# Fitting an antibody to an acyl carrier protein

The surface this antibody covers is a patch of short helices and loops on an acyl carrier protein from an unclassified Streptomyces. It mixes acidic side chains with greasy isoleucines and methionines.

Target sequence: MDPIFSTVVTCLHKVLAREVPIEPETSIISDLGLDSLQMIELLLTVEDALQVELDFENMDMDCLESVDAFCRFVSTKG

The starting antibody Fv: VH: EVQLQESGPSLVKPSQTLSLTCSVTGDSITSQVRSWIRKFPGNKLEYMGYIRQDGSTYYHPSLKSRISITRDTSKNQYYLQLNSVTTEDTATYYCASGLGDVWGAGTTVTVSS VL: DIVLTQSPATLSVTPGDSVSLSCRASQSVMKFFHWYQQKSHESPRLLIKYASIRASGIPSRFSGSGSGTDFTLSINSVETEDFGMYFCQQIFDGPSTFGGGTKLEIK

Structure prediction before any mutation:
């Protein structure tokens, strides 16, 4: 299992406060129903867990259309 | 396909409690944020509040003293209670899922004596 | 509350015209911003999520842009089924708020 993928899933479960099935094609912005506070918390939690910096103002929100796309985006920030 | 349907009274008297039910089919109510939104005469929309996946709630500050959003996961339903209604609460009430991908059909509630 | 100001209040156009609808937020909402369409006797329909992502099933003639305080919904080559009300919404700070709407009507 890709370590970035497993870390992102852990962050999602933490923000959602429950363990739900999450697949590479799962849409963060459409399938999980995060509110704005949860979305910001997710992004900050991922930043901390992977020691990356995400530019929320300029970030292409298309990277949140799937967990796989988000993992690819995050992997470019190391 | 996810569907949401509001049910409840179409007429409520001032000072009473408005109680509405949203029935969700095609999805578990705990899979997404579930919200209540109302549209006043004159096309003004107001986001009333929501219940998150973990059961915590957020309410519009102007409604916080008289609103309650709850759920029953065994029935796959969530609820709106609005206490002490006035004629200014006359509106079409919608339940909605997540990012607003799916809205119920809406139910018109008139508050009148 | 974050105030969303939509302009113009009404747009009168002929089918085939291209139009832009504006929404301004009283403070930055980053990209936590949605657009909705509501036709007569229907529920609102999500058009654009997170400022620029078309919702499922929305035709490519609809597009959104902006970040922060200034947002635009564009409709290229308006079709007869596009007439109705358009609302913007911010989802950055609870409570979420809506704009007052823009009515798109036939000229």
């Amino acid at each position: 299992m890709d370590p970035i993928f497993s870390t992102v899933v852990t962050c999602l479960h933490k923000v959602l406060a429950r363990e739900v099935p999450i697949e590479p094609e799962t849409s963060i912005i459409s399938d999980l129903g995060l509110d704005s506070l949860q979305m910001i918390e997710l992004l900050l939690t991922v930043e901390d867990a992977l020691q990356v910096e995400l530019d929320f103002e300029n970030m292409d929100m298309d990277c949140l259309e799937s967990v796989d796309a988000f993992c690819r985006f995050v992997s470019t920030k190391g | 396909e996810v569907q949401l349907q509001e049910s409840g009274p179409s007429l409520v008297k001032p000072s009473q409690t408005l109680s509405l039910t949203c029935s969700v089919t095609g999805d578990s109510i705990t899979s997404q944020v579930r919200s209540w939104i109302r549209k006043f005469p004159g096309n003004k929309l107001e986001y009333m509040g929501y219940i998150r996946q973990d059961g915590s709630t957020y309410y519009h500050p102007s409604l916080k003293s008289r609103i309650s959003i709850t759920r029953d996961t065994s029935k796959n339903q969530y609820y709106l209670q609005l206490n002490s209604v006035t004629t200014e609460d006359t509106a079409t009430y919608y339940c909605a899922s997540g990012l607003g991908d799916v809205w119920g059909a809406g139910t018109t509630v008139t508050v009148s004596s | 509350d974050i105030v969303l100001t939509q302009s113009p209040a009404t747009l009168s156009v002929t089918p085939g015209d291209s139009v832009s609808l504006s929404c301004r937020a009283s403070q930055s909402v980053m990209k936590f911003f949605h657009w909705y369409q509501q036709k007569s006797h229907e529920s609102p329909r999500l058009l654009i999520k997170y400022a620029s992502i078309r919702a499922s099933g929305i035709p490519s003639r609809f597009s959104g842009s902006g970040s922060g305080t200034d947002f635009t919904l564009s409709i290229n080559s308006v079709e007869t089924e596009d007439f109705g009300m358009y609302f913007c919404q911010q989802i950055f700070d609870g409570p979420s708020t809506f704009g007052g709407g823009t009515k798109l009507e036939i000229k």

Every structure and outcome here comes from computation, with nothing measured at the bench. Numbering is sequential along each chain. Antibody residues are marked heavy or light, and the rest belong to the target.

Initially, heavy Tyr50 and Arg52 hold Asp35, while the light chain covers Ile29, Met39, Ile40, Phe56 and Met61. Each variant is compared with its parent, the best design so far.

## Heavy aspartate 54 to histidine, light isoleucine 91 to serine, light phenylalanine 92 to glutamine

Q: Will the target be bound less tightly after these substitutions?

A: Yes, far less tightly, the prediction says. Heavy Asp54 only grazes Ala17 in the parent, but in the third light loop, light Ile91 hydrogen-bonds through its backbone to Ser36 and light Phe92 rests on Ile40. The variant has no reliable pose, so blame cannot be assigned.

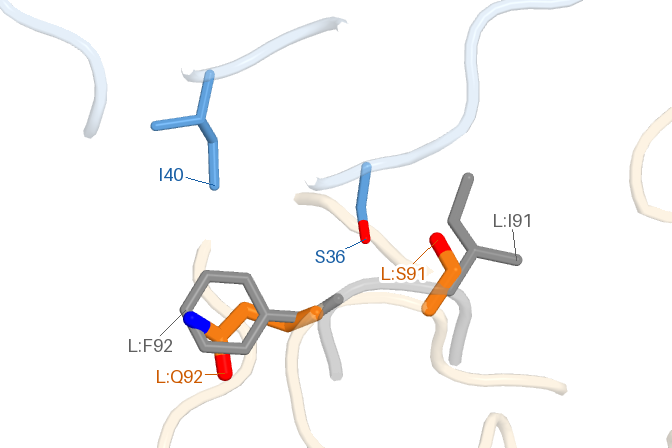
Light isoleucine 91 to serine and phenylalanine 92 to glutamine, overlaid on the parent's pose near Ser36 and Ile40, with old side chains gray, new ones orange and target residues blue. In every panel, a dashed line is a polar contact in that particular model; the discussion ignores those that don't recur across predictions.

## Light isoleucine 53 to leucine, light phenylalanine 92 to isoleucine

Q: Which binds more tightly, this variant or the parent?

A: The variant, as modelled, and it becomes the parent. In the second light loop, light Leu53 keeps Ile29 and Met61 but leaves Asp62, while light Ile92 loses steady contact with Ile40. New hydrogen bonds from heavy Gln32 to Gly33 and heavy Asp101 to Ser36 may outweigh one lost to Gln38. Neither substitution can take sole credit.

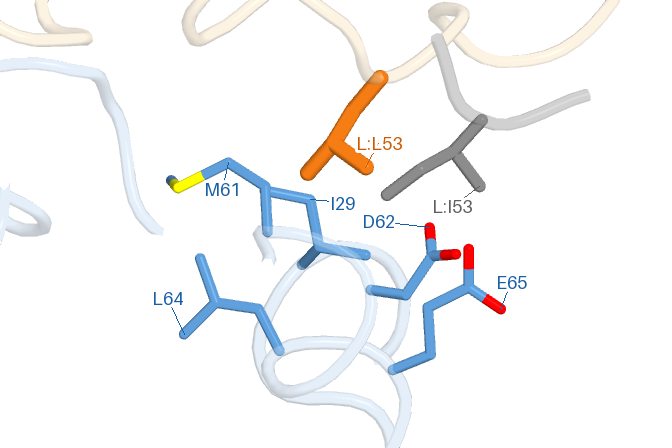
Light isoleucine 53 to leucine, with Ile29, Met61 and Asp62.

## Heavy serine 31 to aspartate

Q: Does this substitution compromise binding?

A: No, predicted binding is about the same. The serine, in the first heavy loop, brushes Arg18 and Gln38. Aspartate makes a backbone hydrogen bond to Gln38 but no salt bridge with Arg18. The parent stays.

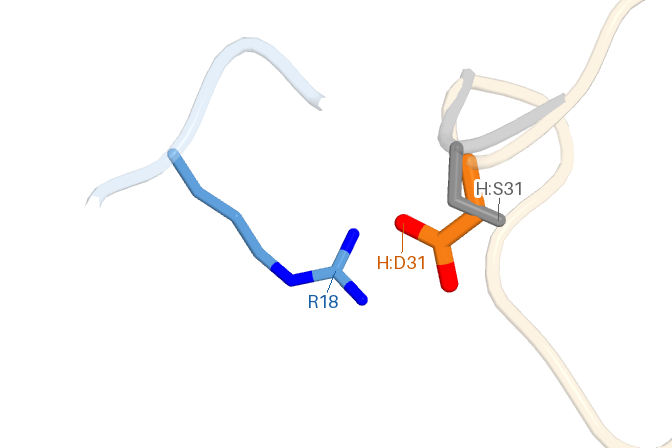
Heavy serine 31 to aspartate, near Arg18.

## Light glycine 94 to proline

Q: Does binding survive the proline intact?

A: Yes, and it is predicted to improve, making this the new parent. Neither residue touches the target steadily, so contacts offer no explanation. Proline may stiffen the third light loop in a useful shape.

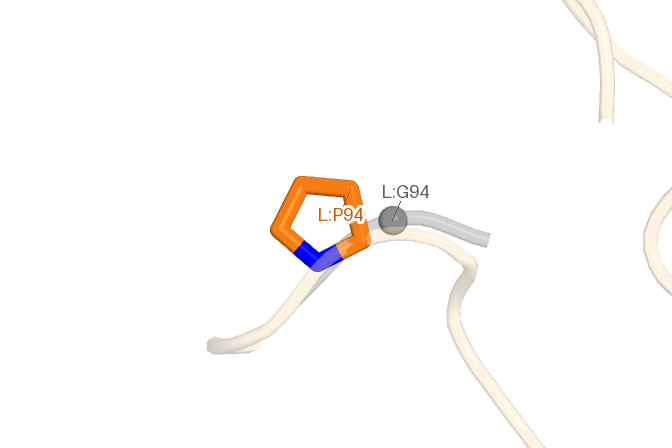
Light glycine 94 to proline, with no target residue close enough to draw.

## Heavy aspartate 101 to serine, light serine 28 to arginine, light tyrosine 50 to tryptophan

Q: Do these substitutions help or harm binding?

A: They harm predicted binding badly. Light Arg28 turns a hydrogen bond with Glu57 into a salt bridge, and light Trp50 still covers Ile29, Met39 and Met61. But serine at heavy 101, in the third heavy loop, loses the aspartate's bonds to Ser36's backbone and side chain, and the pose shifts. That loss is a plausible cause.

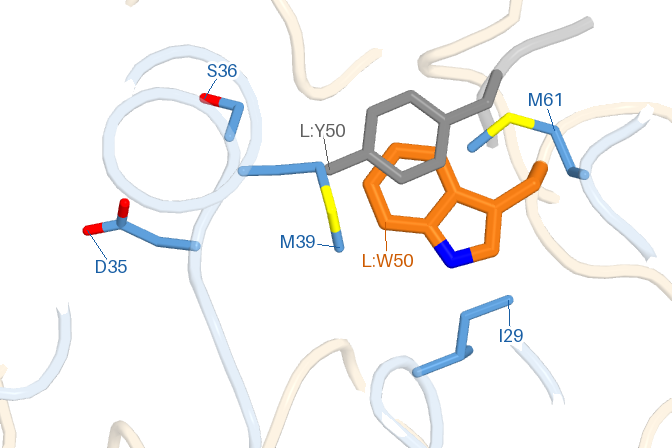
Light tyrosine 50 to tryptophan, among Ile29, Met39 and Met61.

## Heavy serine 31 to asparagine, heavy leucine 99 to glutamate

Q: Will this pair loosen the hold on the target?

A: Yes, greatly, in the model. Heavy Leu99 sits against Ser36 and Leu37, with a backbone bond to Ser36. Glutamate keeps only the Ser36 packing and brings negative charge near Asp35, probably repelling it. Heavy Asn31 loses a faint touch on Gln38, and the pose moves.

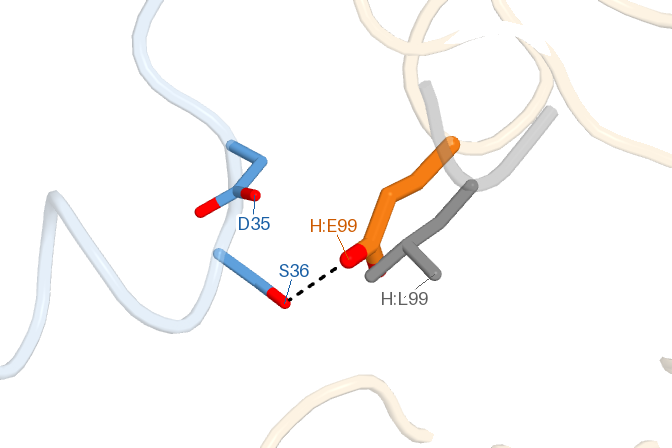
Heavy leucine 99 to glutamate near Asp35 and Ser36, with the parent overlaid on the new pose.

## Heavy leucine 99 to threonine, light leucine 53 to glutamine, light isoleucine 92 to proline

Q: Which holds the target better, this variant or the parent?

A: The parent, by a wide computed margin. Heavy Thr99 keeps Leu37 and adds a hydrogen bond to Ser36, while light Pro92 grazes Ile40 as before. Light Gln53 keeps Met61 but loses Ile29. Replacing two leucines with polar residues may sacrifice too much nonpolar contact.

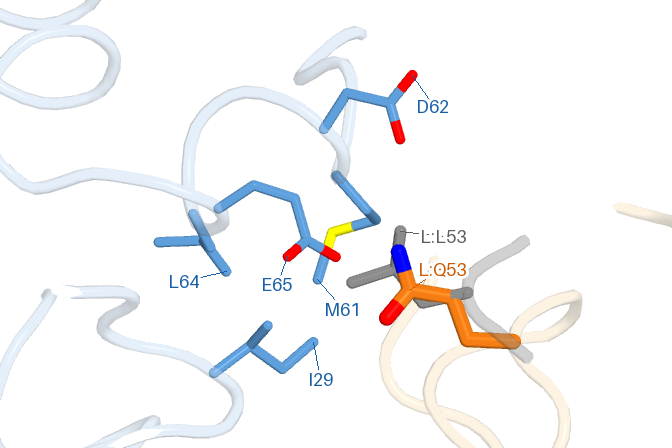
Light leucine 53 to glutamine, with Ile29, Met61 and Asp62.

## Heavy valine 33 to phenylalanine, light serine 52 to asparagine

Q: Is binding compromised by this pair?

A: Yes, it is predicted to weaken. Heavy Val33 touches Leu37 and bonds through its backbone to Asp35, whereas the larger ring lies along Gly33, Leu34 and Asp35. Light Asn52 loses a slight contact with Met61. The pose shifts, trading heavy Gln32's contacts for heavy Tyr50 and Arg52 bonds to Asp35.

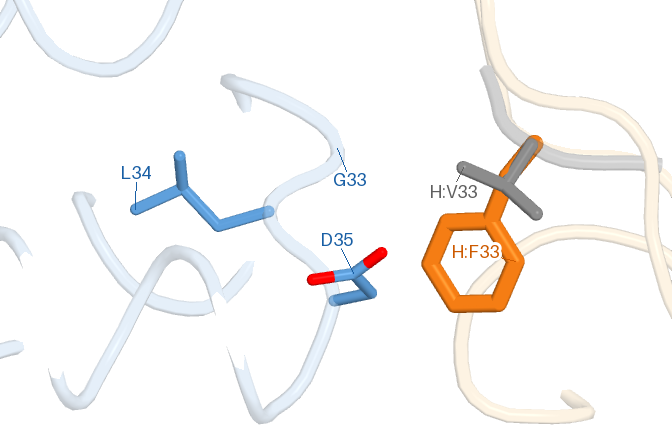
Heavy valine 33 to phenylalanine beside Gly33, Leu34 and Asp35, with the parent overlaid on the new pose.

## Light isoleucine 91 to aspartate

Q: Does binding come through intact?

A: No, modelled binding weakens. The parent's isoleucine leans on Ile40. Aspartate gives that up for a backbone bond to Ser36, and the shifted pose loses heavy Gln32 and Val33 bonds to Gly33 and Asp35. The lost nonpolar contact may contribute.

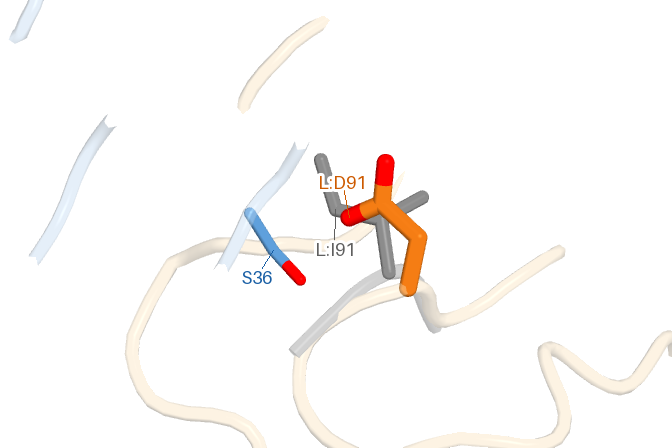
Light isoleucine 91 to aspartate near Ser36, with the parent overlaid on the new pose.

## Heavy glycine 98 to arginine, light phenylalanine 32 to leucine, light tyrosine 50 to phenylalanine

Q: Do these three help or harm?

A: They do severe predicted harm, leaving no trustworthy pose. In the parent, heavy Gly98 skims Asp35 and Ser36, light Phe32 covers Ile40, Leu43 and Phe56, and light Tyr50 covers Ile29, Met39 and Met61. Arginine may not fit, or leucine may cover too little.

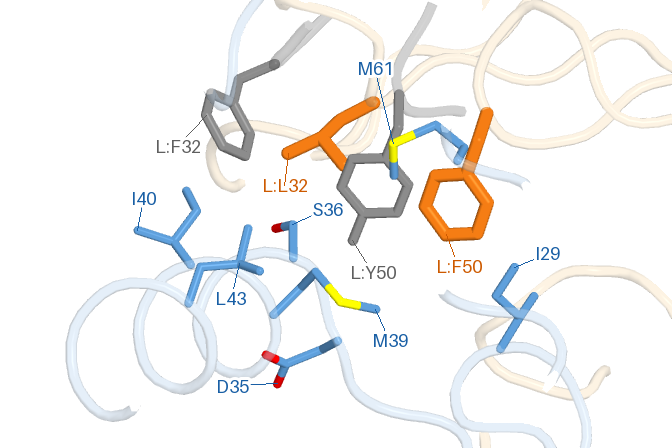
Light tyrosine 50 to phenylalanine and phenylalanine 32 to leucine, with Ile29, Met39, Ile40 and Met61.

## Light methionine 30 to alanine, light isoleucine 91 to aspartate

Q: Will the target be held less tightly now?

A: No, about equally tightly by prediction, and the parent stays. Light Ala30 keeps Glu57 but loses Phe56, while light Asp91 leaves Ile40 to bond with Ser36. Since the aspartate alone does worse, alanine seems to compensate, perhaps by allowing a shifted pose in which heavy Thr30 and Ser31 bond to Arg18.

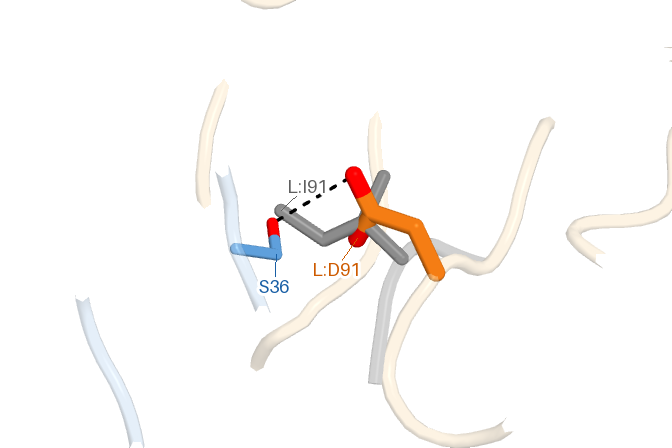
Light isoleucine 91 to aspartate beside Ser36, with the parent overlaid on the new pose.

## Heavy aspartate 101 to valine

Q: Which binds more tightly, the valine variant or the parent?

A: The parent, by far, according to the model. Valine's side chain cannot make the aspartate's hydrogen bonds to Ser36. It loses steady target contact and the pose slips. This lone substitution supports the suspicion raised by serine here.

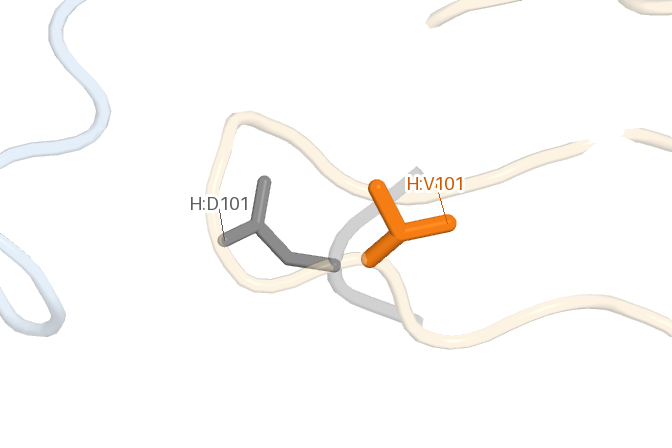
Heavy aspartate 101 to valine, with the parent overlaid on the new pose and no target residue close enough to draw.

## Heavy glycine 98 to methionine, light leucine 53 to glutamine

Q: Does this combination compromise binding?

A: Yes, predicted binding falls sharply, and the antibody docks differently. Heavy Met98 presses on Gly33 and Asp35, and light Gln53 trades Ile29 for Asp62 while keeping Met61. Crowding at heavy 98 or polarity at light 53 could be responsible.

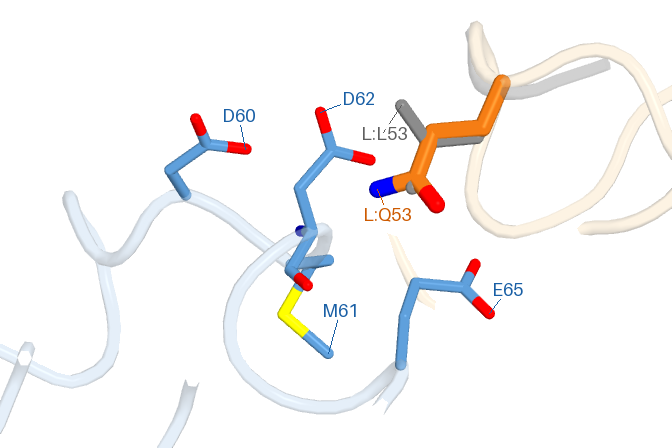
Light leucine 53 to glutamine near Met61 and Asp62, with the parent overlaid on the new pose.

## Heavy leucine 99 to isoleucine

Q: Does binding survive this swap intact?

A: No, it is computed to weaken. Isoleucine loses leucine's contacts with Ser36 and Leu37 and merely brushes Ile29 and Leu34 in a shifted pose. Both are greasy, so shape probably matters: isoleucine branches closer to the backbone, as does the threonine tried here.

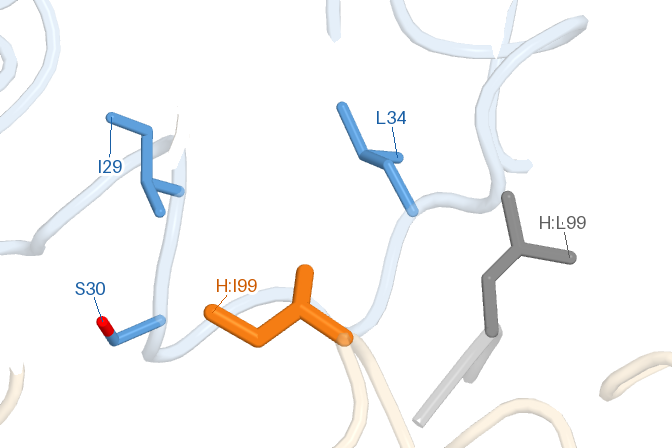
Heavy leucine 99 to isoleucine near Ile29, Ser30 and Leu34, with the parent overlaid on the new pose.

## Heavy tyrosine 50 to phenylalanine, heavy glutamine 53 to serine

Q: Does this pair help or harm?

A: Neither, really, in the prediction, so the parent remains. In the second heavy loop, either ring rests on Leu37, suggesting the hydroxyl is dispensable in this pose. Heavy Ser53 grazes Gln38 just as glutamine does.

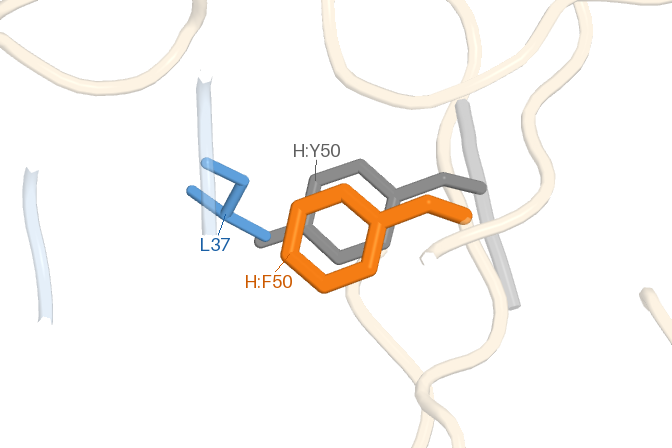
Heavy tyrosine 50 to phenylalanine, beside Leu37.

## Light tyrosine 50 to phenylalanine, light isoleucine 92 to tyrosine

Q: Will binding be looser after these two?

A: No, it is expected to be about equal, and the parent stands. Light Phe50 keeps Ile29, Met39 and Met61 and adds Ser36, so the ring seems to matter more than its hydroxyl. Light Tyr92 loses only a glancing contact with Ile40.

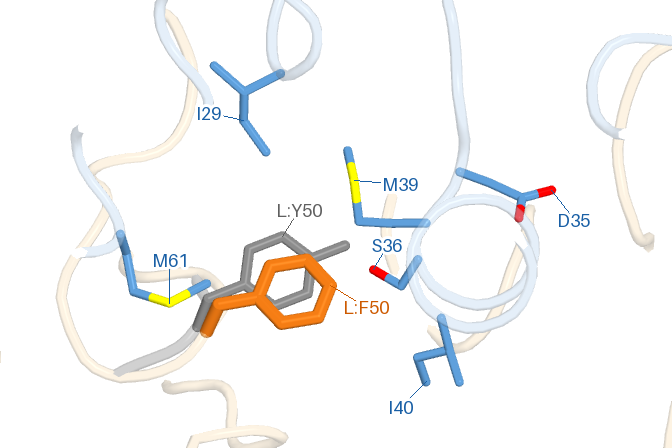
Light tyrosine 50 to phenylalanine, among Ile29, Ser36, Met39 and Met61.

## Heavy tyrosine 50 to asparagine, heavy aspartate 101 to glutamate

Q: Does this variant or the parent bind more tightly?

A: Neither; they look equivalent in the model, and the parent is kept. Heavy Glu101 preserves both bonds to Ser36, suggesting that either carboxylate serves. Heavy Asn50 hardly reaches Leu37, but heavy Gln53 gains a bond to Asp35.

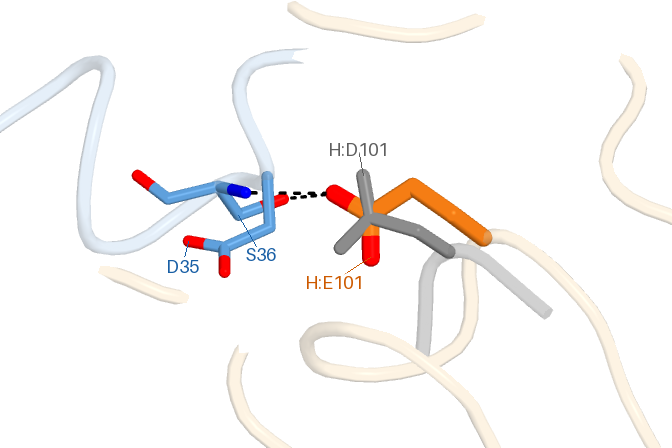
Heavy aspartate 101 to glutamate, with Asp35 and Ser36.

## Heavy valine 33 to phenylalanine, heavy tyrosine 58 to isoleucine, light serine 52 to asparagine

Q: Is binding compromised by these three?

A: No, it is predicted to strengthen, and all three are kept. Heavy Phe33 leaves Leu37 to lie on Leu34 and Asp35, and light Asn52 grazes Asp60 instead of Met61. As the pose shifts, heavy Gln32 bonds to Ser30's backbone and heavy Tyr50 to Asp35.

The same parent loses ground with just the phenylalanine and asparagine, so heavy Ile58 makes the difference in this combination. Its faint touch on Leu37, where tyrosine has no steady contact, hardly explains why.

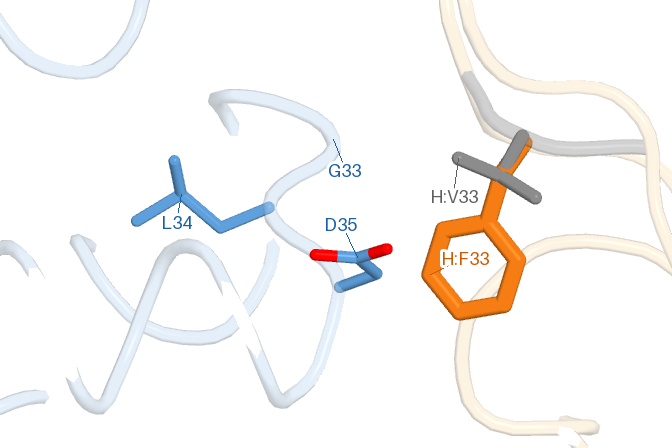
Heavy valine 33 to phenylalanine beside Gly33, Leu34 and Asp35, with the parent overlaid on the new pose.

## What this target wants

The best design is that last variant, with a confidently modelled interface and predicted binding far better than the start. It carries heavy Phe33 and Ile58 with light Asn52, Leu53, Ile92 and Pro94.

Final sequences: VH: EVQLQESGPSLVKPSQTLSLTCSVTGDSITSQFRSWIRKFPGNKLEYMGYIRQDGSTIYHPSLKSRISITRDTSKNQYYLQLNSVTTEDTATYYCASGLGDVWGAGTTVTVSS VL: DIVLTQSPATLSVTPGDSVSLSCRASQSVMKFFHWYQQKSHESPRLLIKYANLRASGIPSRFSGSGSGTDFTLSINSVETEDFGMYFCQQIIDPPSTFGGGTKLEIK

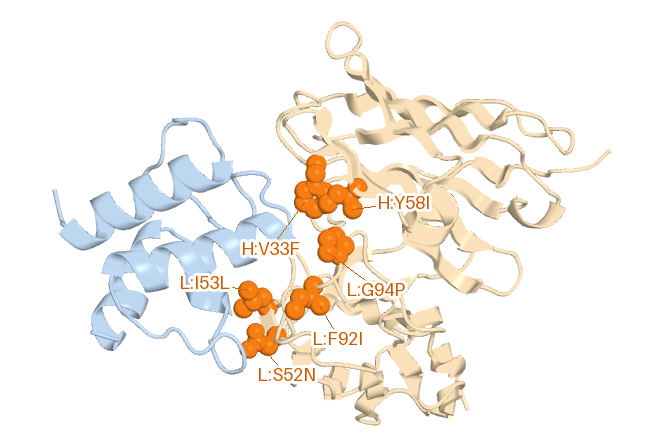
The final complex, with the target pale blue, the antibody pale orange and substituted side chains as orange spheres.

The predictions favor nonpolar cover from the light chain: Phe32 on Met39 and Ile40, an aromatic ring at 50 on Ile29 and Met61, and Leu53 beside Met61. Light Pro94 ends up against Leu37. Around that core, light Ile91 bonds to Ser36, light Lys49 pairs with Glu65, and light Ser28 bonds to Glu57.

On the heavy side, they favor Phe33, accompanied by Ile58, with Tyr50 and Arg52 gripping Asp35. That grip also appears in weaker variants, so it is not enough alone. They also favor keeping glycine at heavy 98, leucine at 99 and a carboxylate at 101, although these are not among the final pose's main contacts.

Avoid stripping the heavy 101 carboxylate or replacing heavy Leu99, even with isoleucine. Bulk at heavy 98, an acid at heavy 99 near Asp35 and glutamine at light 53 also look unfavorable, though each is tested only alongside other substitutions.